Side-chain changes in a nanobody against glutathione S-transferase

The target is glutathione S-transferase: MHTLFYSPAACSLAPHIVLEEIGKPFGLELVRAGVDTVKPDWFARNPKGRVPALTGVPGSIGGGPDLLTECNAIMIYLARTNPEVGLVPADPAREARMIEWMNWLAASFHAAAYASVRRPGRFLDDPALHPQLQEKGMRTVKEHCALIDRILADGRDWAVPGGYTLADPYLFTFYVFLYRFEGFDRSPYPAWTAHAAKVLERPAVRRALAQEGIAMDLPA

The starting binder is a 124-residue nanobody: QVQLQESGGGLVQAGGSLRLSCTTSGFTYGNPPKSWFRQAPGEEREFVGAIGPLNIILDYADSVKGRFTISRDNAKNTFYLQMNSLKTEDTAVYYCAKGKKDGLNTAESAMGYWGQGTQVTVSS

A model of the two together, with the target as the first chain:
């Protein structure tokens, strides 16, 4: 039985949804981002100091013993060990498009743009420089949101046309991230909002949100 | 530039109810915790409860659990403290506060912005 270390409404929501889509028993352990993740006892368990992390996967290359880290690695592992759920496309081209989404979201959106706004200290030690970095970062976040919306507006059913994949709960998780910016205007992104609403209709997604204590209201 | 203003304080009989409001203004790049604290005369300021983004309840003080509820209305930039089953011990000046940083840290030292306070008096 796997245990997921998570923080509410953080990137750990994506693998949390995947665990619910699989529907097998799993454990959840709260490790609050910015509170618990900065303490020595968390670094002793996960030297990268972040969530998500998943127990019961031998051969650690940067987490504690038997911890799998990195959101995309966790989701791919879970999907590959439960192929009957069908979260990874069998077609190599569709699988490549799923990975393309996942890589871009992790690197360009999360680690570069979003982190420059939410975690400016990762980039610049001097707090006096943080407002300039955050202003630039927010412009980049909005550019990425617009790109996502434009891609999703072409009549496709899911992030990768032809079926629900790992890209969908991950993309939904980034839509949830927009709520982490107080007063953020989501109205320019109606196609992305529609995708998020469709993902939210899934019982597994609703269970994951409830387990994290998230009450998410989408515009009517 | 970030400002907080409490309202809704007053005099209420023990066993009664009161709802406090905190209206926020000013822009931040995160969505830090929004909290209620209180200070009785001659006492240190104490934590009452906090709410995070997406209406996540972060914590309540043990003394108010089951009686007080925090909620928010993002369209009005307002968050609330619903106080039920009030006791004379709840008499205090109530302050709303907003964290310095995005995150889930509810410690008083992590608060960067404070309202001026509103008096709640619970009579027997």
């Amino acid at each position: 039985m796997h245990t997921l270390f998570y923080s509410p409404a953080a990137c750990s929501l994506a693998p949390h949804i995947v665990l619910e889509e699989i529907g097998k028993p799993f454990g959840l352990e709260l490790v609050r981002a910015g509170v618990d993740t900065v303490k020595p006892d968390w670094f002793a368990r996960n030297p990268k100091g972040r969530v998500p992390a998943l127990t019961g996967v031998p051969g650690s290359i940067g987490g504690g013993p038997d911890l799998l880290t990195e959101c995309n690695a966790i989701m791919i592992y879970l999907a590959r060990t439960n192929p009957e759920v069908g979260l990874v496309p069998a077609d190599p081209a569709r699988e490549a498009r799923m990975i393309e989404w996942m890589n871009w979201l992790a690197a360009s959106f999360h680690a570069a743009a979003y982190a420059s706004v939410r975690r400016p200290g990762r980039f610049l030690d001097d707090p006096a420089l943080h407002p300039q970095l955050q202003e630039k970062g927010m412009r980049t976040v909005k550019e990425h949101c617009a790109l996502i919306d434009r891609i999703l507006a072409d009549g496709r059913d899911w992030a990768v046309p032809g079926g629900y994949t790992l890209a969908d709960p991950y993309l939904f998780t980034f839509y949830v991230f927009l709520y982490r910016f107080e007063g953020f205007d989501r109205s320019p992104y109606p196609a992305w909002t529609a995708h998020a609403a469709k993902v939210l209709e899934r019982p597994a997604v609703r269970r994951a949100l409830a387990q994290e204590g998230i009450a998410m209201d989408l515009p009517a | 530039q970030v400002q907080l203003q409490e309202s809704g304080g007053g005099l209420v009989q023990a066993g009664g109810s009161l709802r406090l409001s905190c209206t926020t203004s000013g822009f931040t790049y995160g969505n830090p915790p929004k909290s209620w604290f209180r200070q009785a005369p001659g006492e240190e300021r104490e934590f009452v409860g906090a709410i995070g983004p997406l209406n996540i309840i972060l914590d309540y003080a043990d003394s108010v659990k089951g009686r007080f509820t925090i909620s928010r209305d993002n369209a009005k930039n307002t968050f609330y403290l619903q106080m039920n089953s009030l006791k004379t011990e709840d008499t205090a000046v109530y302050y709303c506060a907003k964290g310095k940083k995005d995150g889930l840290n509810t410690a008083e030292s992590a608060m960067g912005y404070w309202g001026q306070g509103t008096q709640v008096t619970v009579s027997s």

The site mixes charged and nonpolar surfaces. The binder's CDR1 loop meets a helical patch around target Met138 and the stretch from Tyr179 to Glu182. CDR2 lies against target Pro8, Tyr179, Arg180 and Ile214 to Met216, while CDR3 reaches target Val35 and several arginines. Numbering is sequential along each chain and follows no antibody scheme. The structures and binding effects, however plausible, are computed rather than measured. Each mutant is compared with its parent, the best design so far.

The binding call for phenylalanine in place of Tyr29, with serine in place of Gly103, is no predicted change. Binder Tyr29 rests against target Val117, Gln134, Glu135 and Met138, whereas phenylalanine, lacking the hydroxyl, keeps only Val117 and Gln134. In CDR3, Gly103 grazes target Arg180, and serine finds no steady partner. The parent stays.

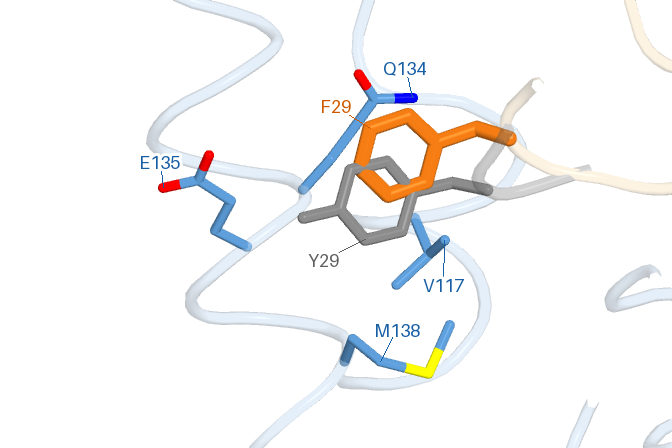
Phenylalanine in place of Tyr29 near target Val117, Gln134, Glu135 and Met138, with the old side chain gray, the new one orange and target residues blue. Only one of the repeated predictions is pictured each time, with dashes for its possible hydrogen bonds; the text counts only contacts that most of the models share.

Bearing phenylalanine in place of Pro53 and asparagine in place of Gly103, the binder is predicted to bind about as strongly as before. In CDR2, the new ring keeps proline's contact with target Arg180 and adds Ala9 and Tyr179, while asparagine reaches target Gly34 and Val35. Contacts also appear around CDR1, but binder Leu54 loses target Met216 and binder Asn105 loses target Val35. These shifts may cancel, and neither change is kept.

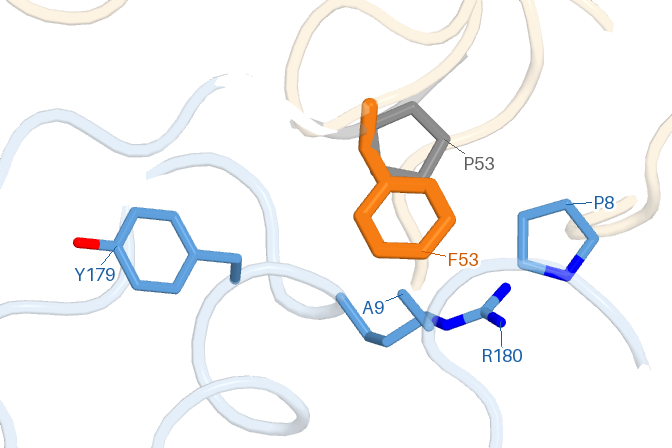
Phenylalanine in place of Pro53, near target Pro8, Ala9, Tyr179 and Arg180.

With tyrosine in place of Pro53 and phenylalanine in place of Leu54, predicted binding is far weaker than for the parent. Binder Leu54 nestles among target Tyr179, Ile214 and Met216 and shares a backbone hydrogen bond with Ala215. The mutant cannot be placed reliably on the target, so its contacts are unknown, but adjacent aromatic rings may be too bulky here.

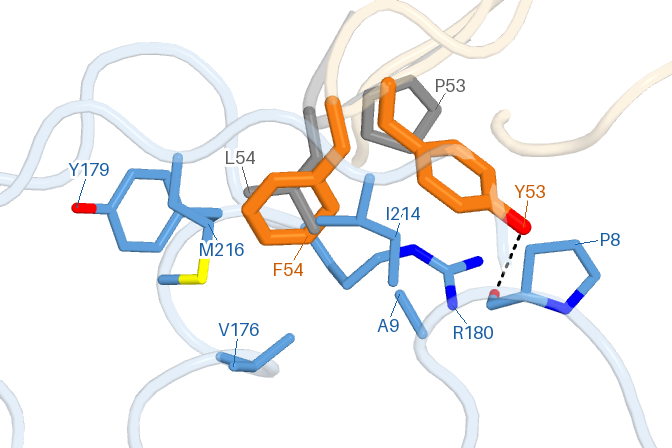
Tyrosine in place of Pro53 and phenylalanine in place of Leu54, near target Tyr179, Arg180, Ile214 and Met216.

When phenylalanine in place of Tyr29 is introduced alone, modelled binding is weakened. The ring keeps target Gln134 and Met138 but loses Val117 and Glu135. Binder Thr28 also loses its hydrogen bond to target Glu182, and binder Asp102 its salt bridge to target Arg180. The hydroxyl seems useful, and Ser103 may have offset its absence in the first mutant.

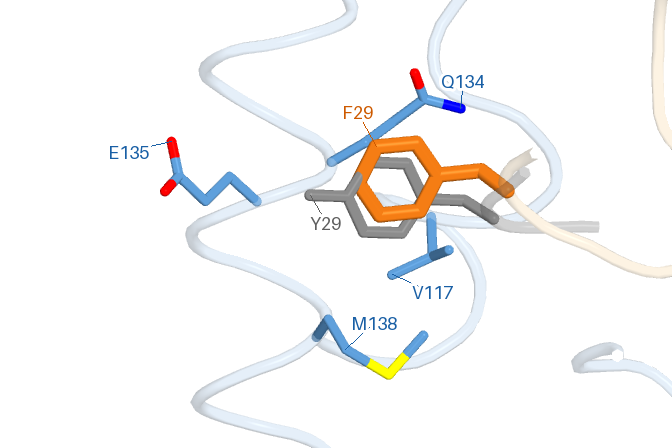
Phenylalanine in place of Tyr29, near target Val117, Gln134, Glu135 and Met138.

The call for asparagine in place of Lys98, with serine in place of Gly103, is a predicted gain. Binder Lys98's salt bridge to target Glu182 disappears, and neither new CDR3 residue touches the target steadily. Glu182 pairs instead with binder Arg72 and loses its hydrogen bond to binder Thr28. These contacts do not clearly explain the gain or assign it to either change. Both enter the parent.

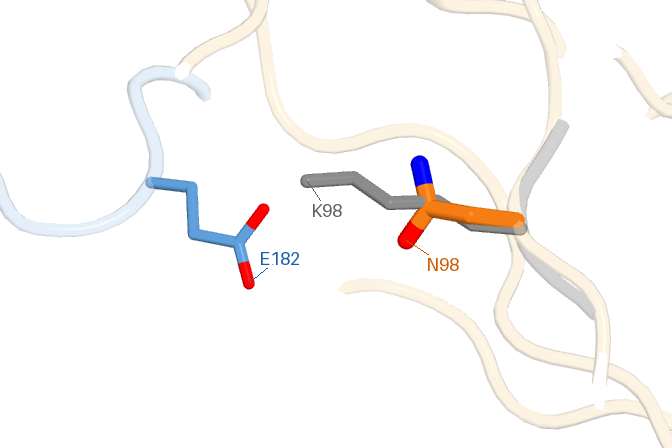
Asparagine in place of Lys98, near target Glu182.

Bearing aspartate in place of both Asn31 and Leu54, the binder is expected to bind far less strongly. In the parent, Asn31 of CDR1 hydrogen-bonds to the backbone of target Tyr179 and Arg180 and lies against Glu182. No dependable binding position emerges for the mutant. One carboxylate may be repelled by that glutamate, and the other may be costly to bury in leucine's nonpolar niche.

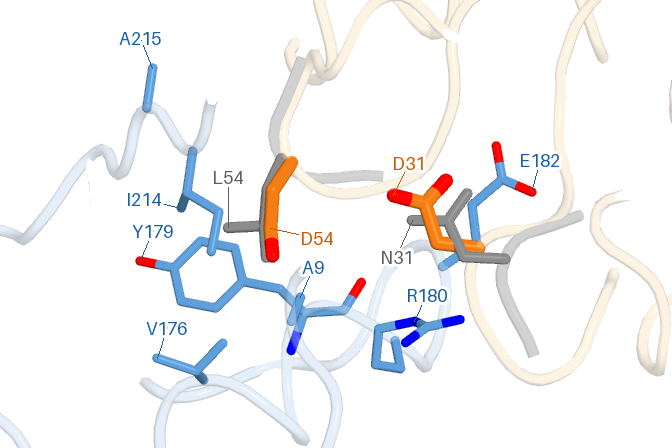
Aspartate in place of Asn31 and Leu54, overlaid on the parent's pose near target Tyr179, Arg180, Glu182 and Ile214.

With serine in place of Lys101, computed binding is stronger than for the parent. Neither side chain has a lasting target contact, and binder Asp102 even loses its salt bridge to target Arg180, so the contacts offer no explanation. Possibly a less positive CDR3 suits this arginine-rich surface. Ser101 is carried forward.

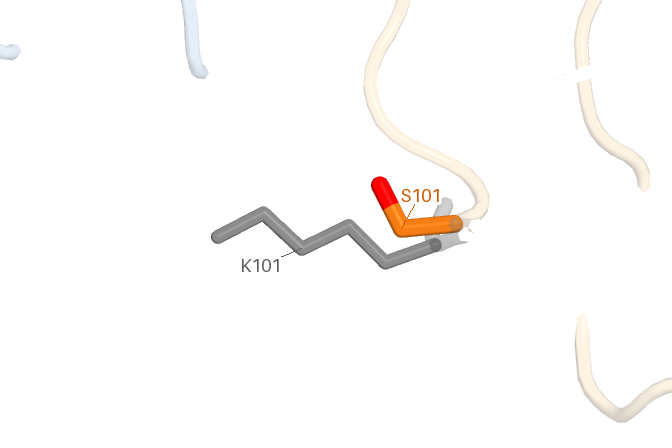
Serine in place of Lys101, with no target residue near enough to draw.

When arginine in place of Asn31 and tyrosine in place of Ser103 are introduced, predicted binding is greatly weakened. The parent's Asn31 grips the target backbone, while its Ser103 only brushes target Gly34. The mutant's placement is uncertain. Arginine might fit badly beside target Arg180, though the bulky tyrosine could also be responsible.

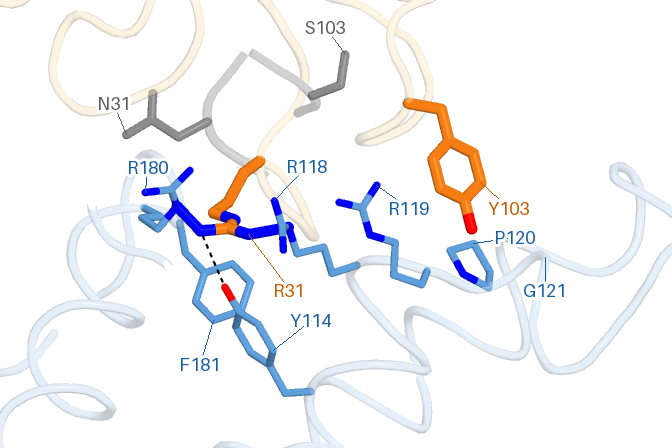
Arginine in place of Asn31 and tyrosine in place of Ser103, with target Tyr114, Arg118, Arg119, Arg180 and Phe181.

The call for leucine in place of Gly52, with valine in place of Pro53, is a gain in predicted binding. Glycine has no steady contact, whereas leucine lightly touches target Pro8 and Arg180. Valine keeps proline's contact with target Arg180 and adds Tyr179. Fuller nonpolar packing plausibly outweighs the lost salt bridge between binder Arg72 and target Glu182. The pair joins the parent.

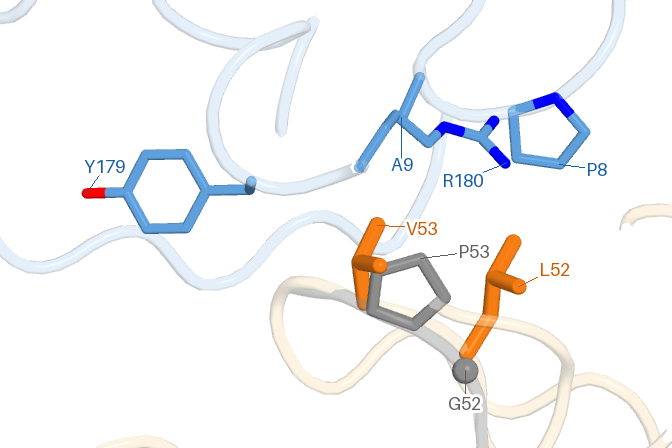
Leucine in place of Gly52 and valine in place of Pro53, near target Pro8, Ala9, Tyr179 and Arg180.

Bearing valine in place of Leu54 and glutamine in place of Asp102, the binder is predicted to bind much less strongly. The parent's Asp102 forms salt bridges with target Arg118 and Arg119, which neutral glutamine cannot do, and valine may be too short to fill leucine's niche. Either could matter, and there is no trustworthy model of this complex to inspect.

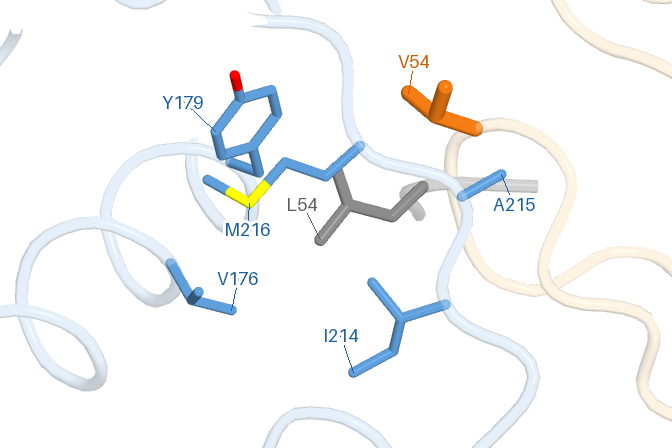
Valine in place of Leu54, overlaid on the parent's pose near target Tyr179, Ile214 and Met216.

With tyrosine in place of Phe27 and threonine in place of Ser103, modelled binding is far weaker than for the parent. In this parent, Ser103 rests on target Gly34 and hydrogen-bonds to its backbone, while Phe27 of CDR1 skims target Glu182. Neither replacement holds a contact. Binder Leu104 also loses its packing against target Ala33, although binder Asp102 gains a backbone hydrogen bond to target Arg118. Threonine's extra methyl may unsettle CDR3, but its effect is not isolated.

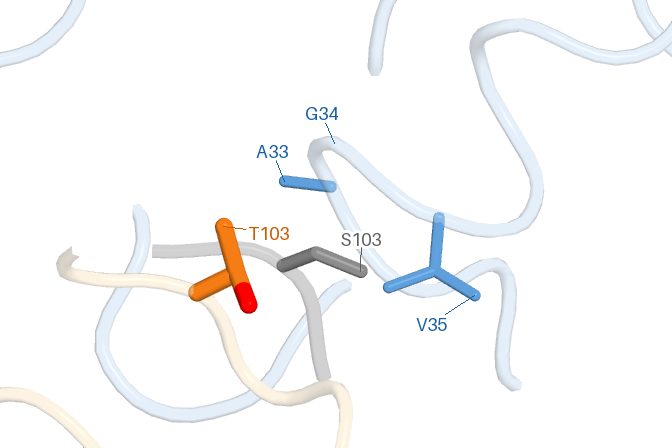
Threonine in place of Ser103, near target Ala33, Gly34 and Val35.

When lysine in place of Phe27 and methionine in place of Tyr29 are introduced, predicted binding falls steeply. Lysine loses phenylalanine's faint contact with target Glu182. Methionine keeps target Val117, Gln134 and Met138 but misses Glu135. These modest differences do not fully explain so large a loss.

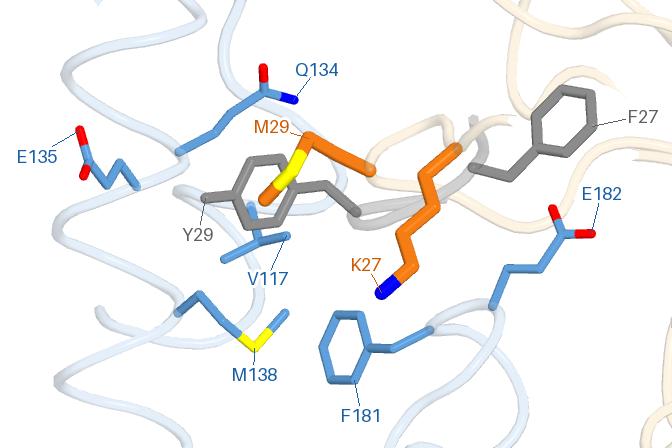
Lysine in place of Phe27 and methionine in place of Tyr29, near target Val117, Glu135, Met138 and Glu182.

The call for lysine in place of both Leu54 and Ser103 is a large predicted loss. The mutant finds no convincing position on the target. Long, charged side chains probably suit neither leucine's niche beside target Ile214 nor serine's close approach to target Gly34.

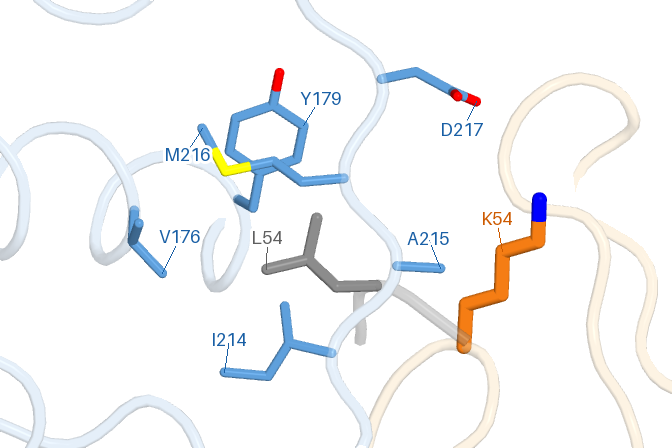
Lysine in place of Leu54, near target Tyr179, Ile214, Ala215 and Met216.

Bearing tyrosine in place of Thr28 and methionine in place of Tyr29, the binder is expected to bind less strongly. Binder residue 28 only grazes target Glu182 before and after, while methionine again loses target Glu135. This suggests that nonpolar packing alone does not replace Tyr29.

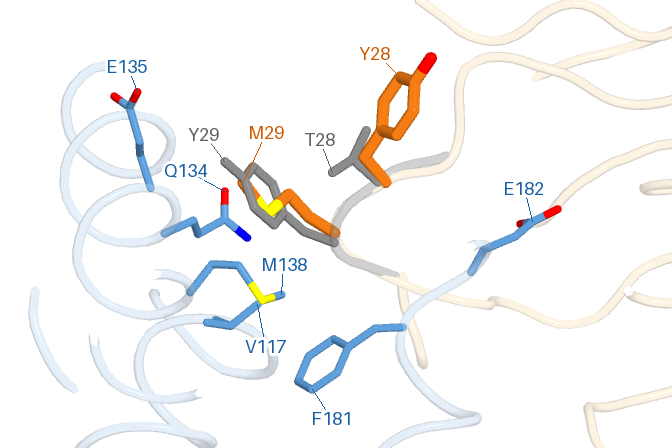
Tyrosine in place of Thr28 and methionine in place of Tyr29, near target Gln134, Glu135, Met138 and Glu182.

The best design carries Leu52, Val53, Asn98, Ser101 and Ser103. Its interface is modelled with confidence, and it is predicted to bind far better than the starting nanobody: QVQLQESGGGLVQAGGSLRLSCTTSGFTYGNPPKSWFRQAPGEEREFVGAILVLNIILDYADSVKGRFTISRDNAKNTFYLQMNSLKTEDTAVYYCANGKSDSLNTAESAMGYWGQGTQVTVSS

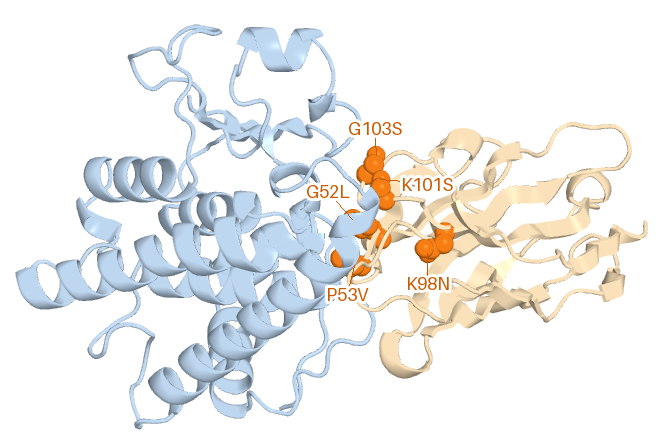
The final complex, with the target pale blue, the binder pale orange and side chains that differ from the start as orange spheres.

Against this target, the predictions favor keeping the binder's anchors: tyrosine at 29 on the partly polar helical patch, asparagine at 31 against the target backbone, leucine at 54 in the nonpolar niche, and aspartate at 102 beside target Arg118 and Arg119. Binder Lys34, never varied, retains a salt bridge to target Glu182. Around these anchors, they favor aliphatic side chains together at 52 and 53, a small serine at 103, and neutral polar residues at 98 and 101, with the clearest evidence at 101.

They disfavor phenylalanine or methionine at 29. Judging only from paired changes, they also argue against charge at 31 or 54, resizing Leu54, neutralizing Asp102, replacing Phe27, and putting threonine, tyrosine or lysine at 103.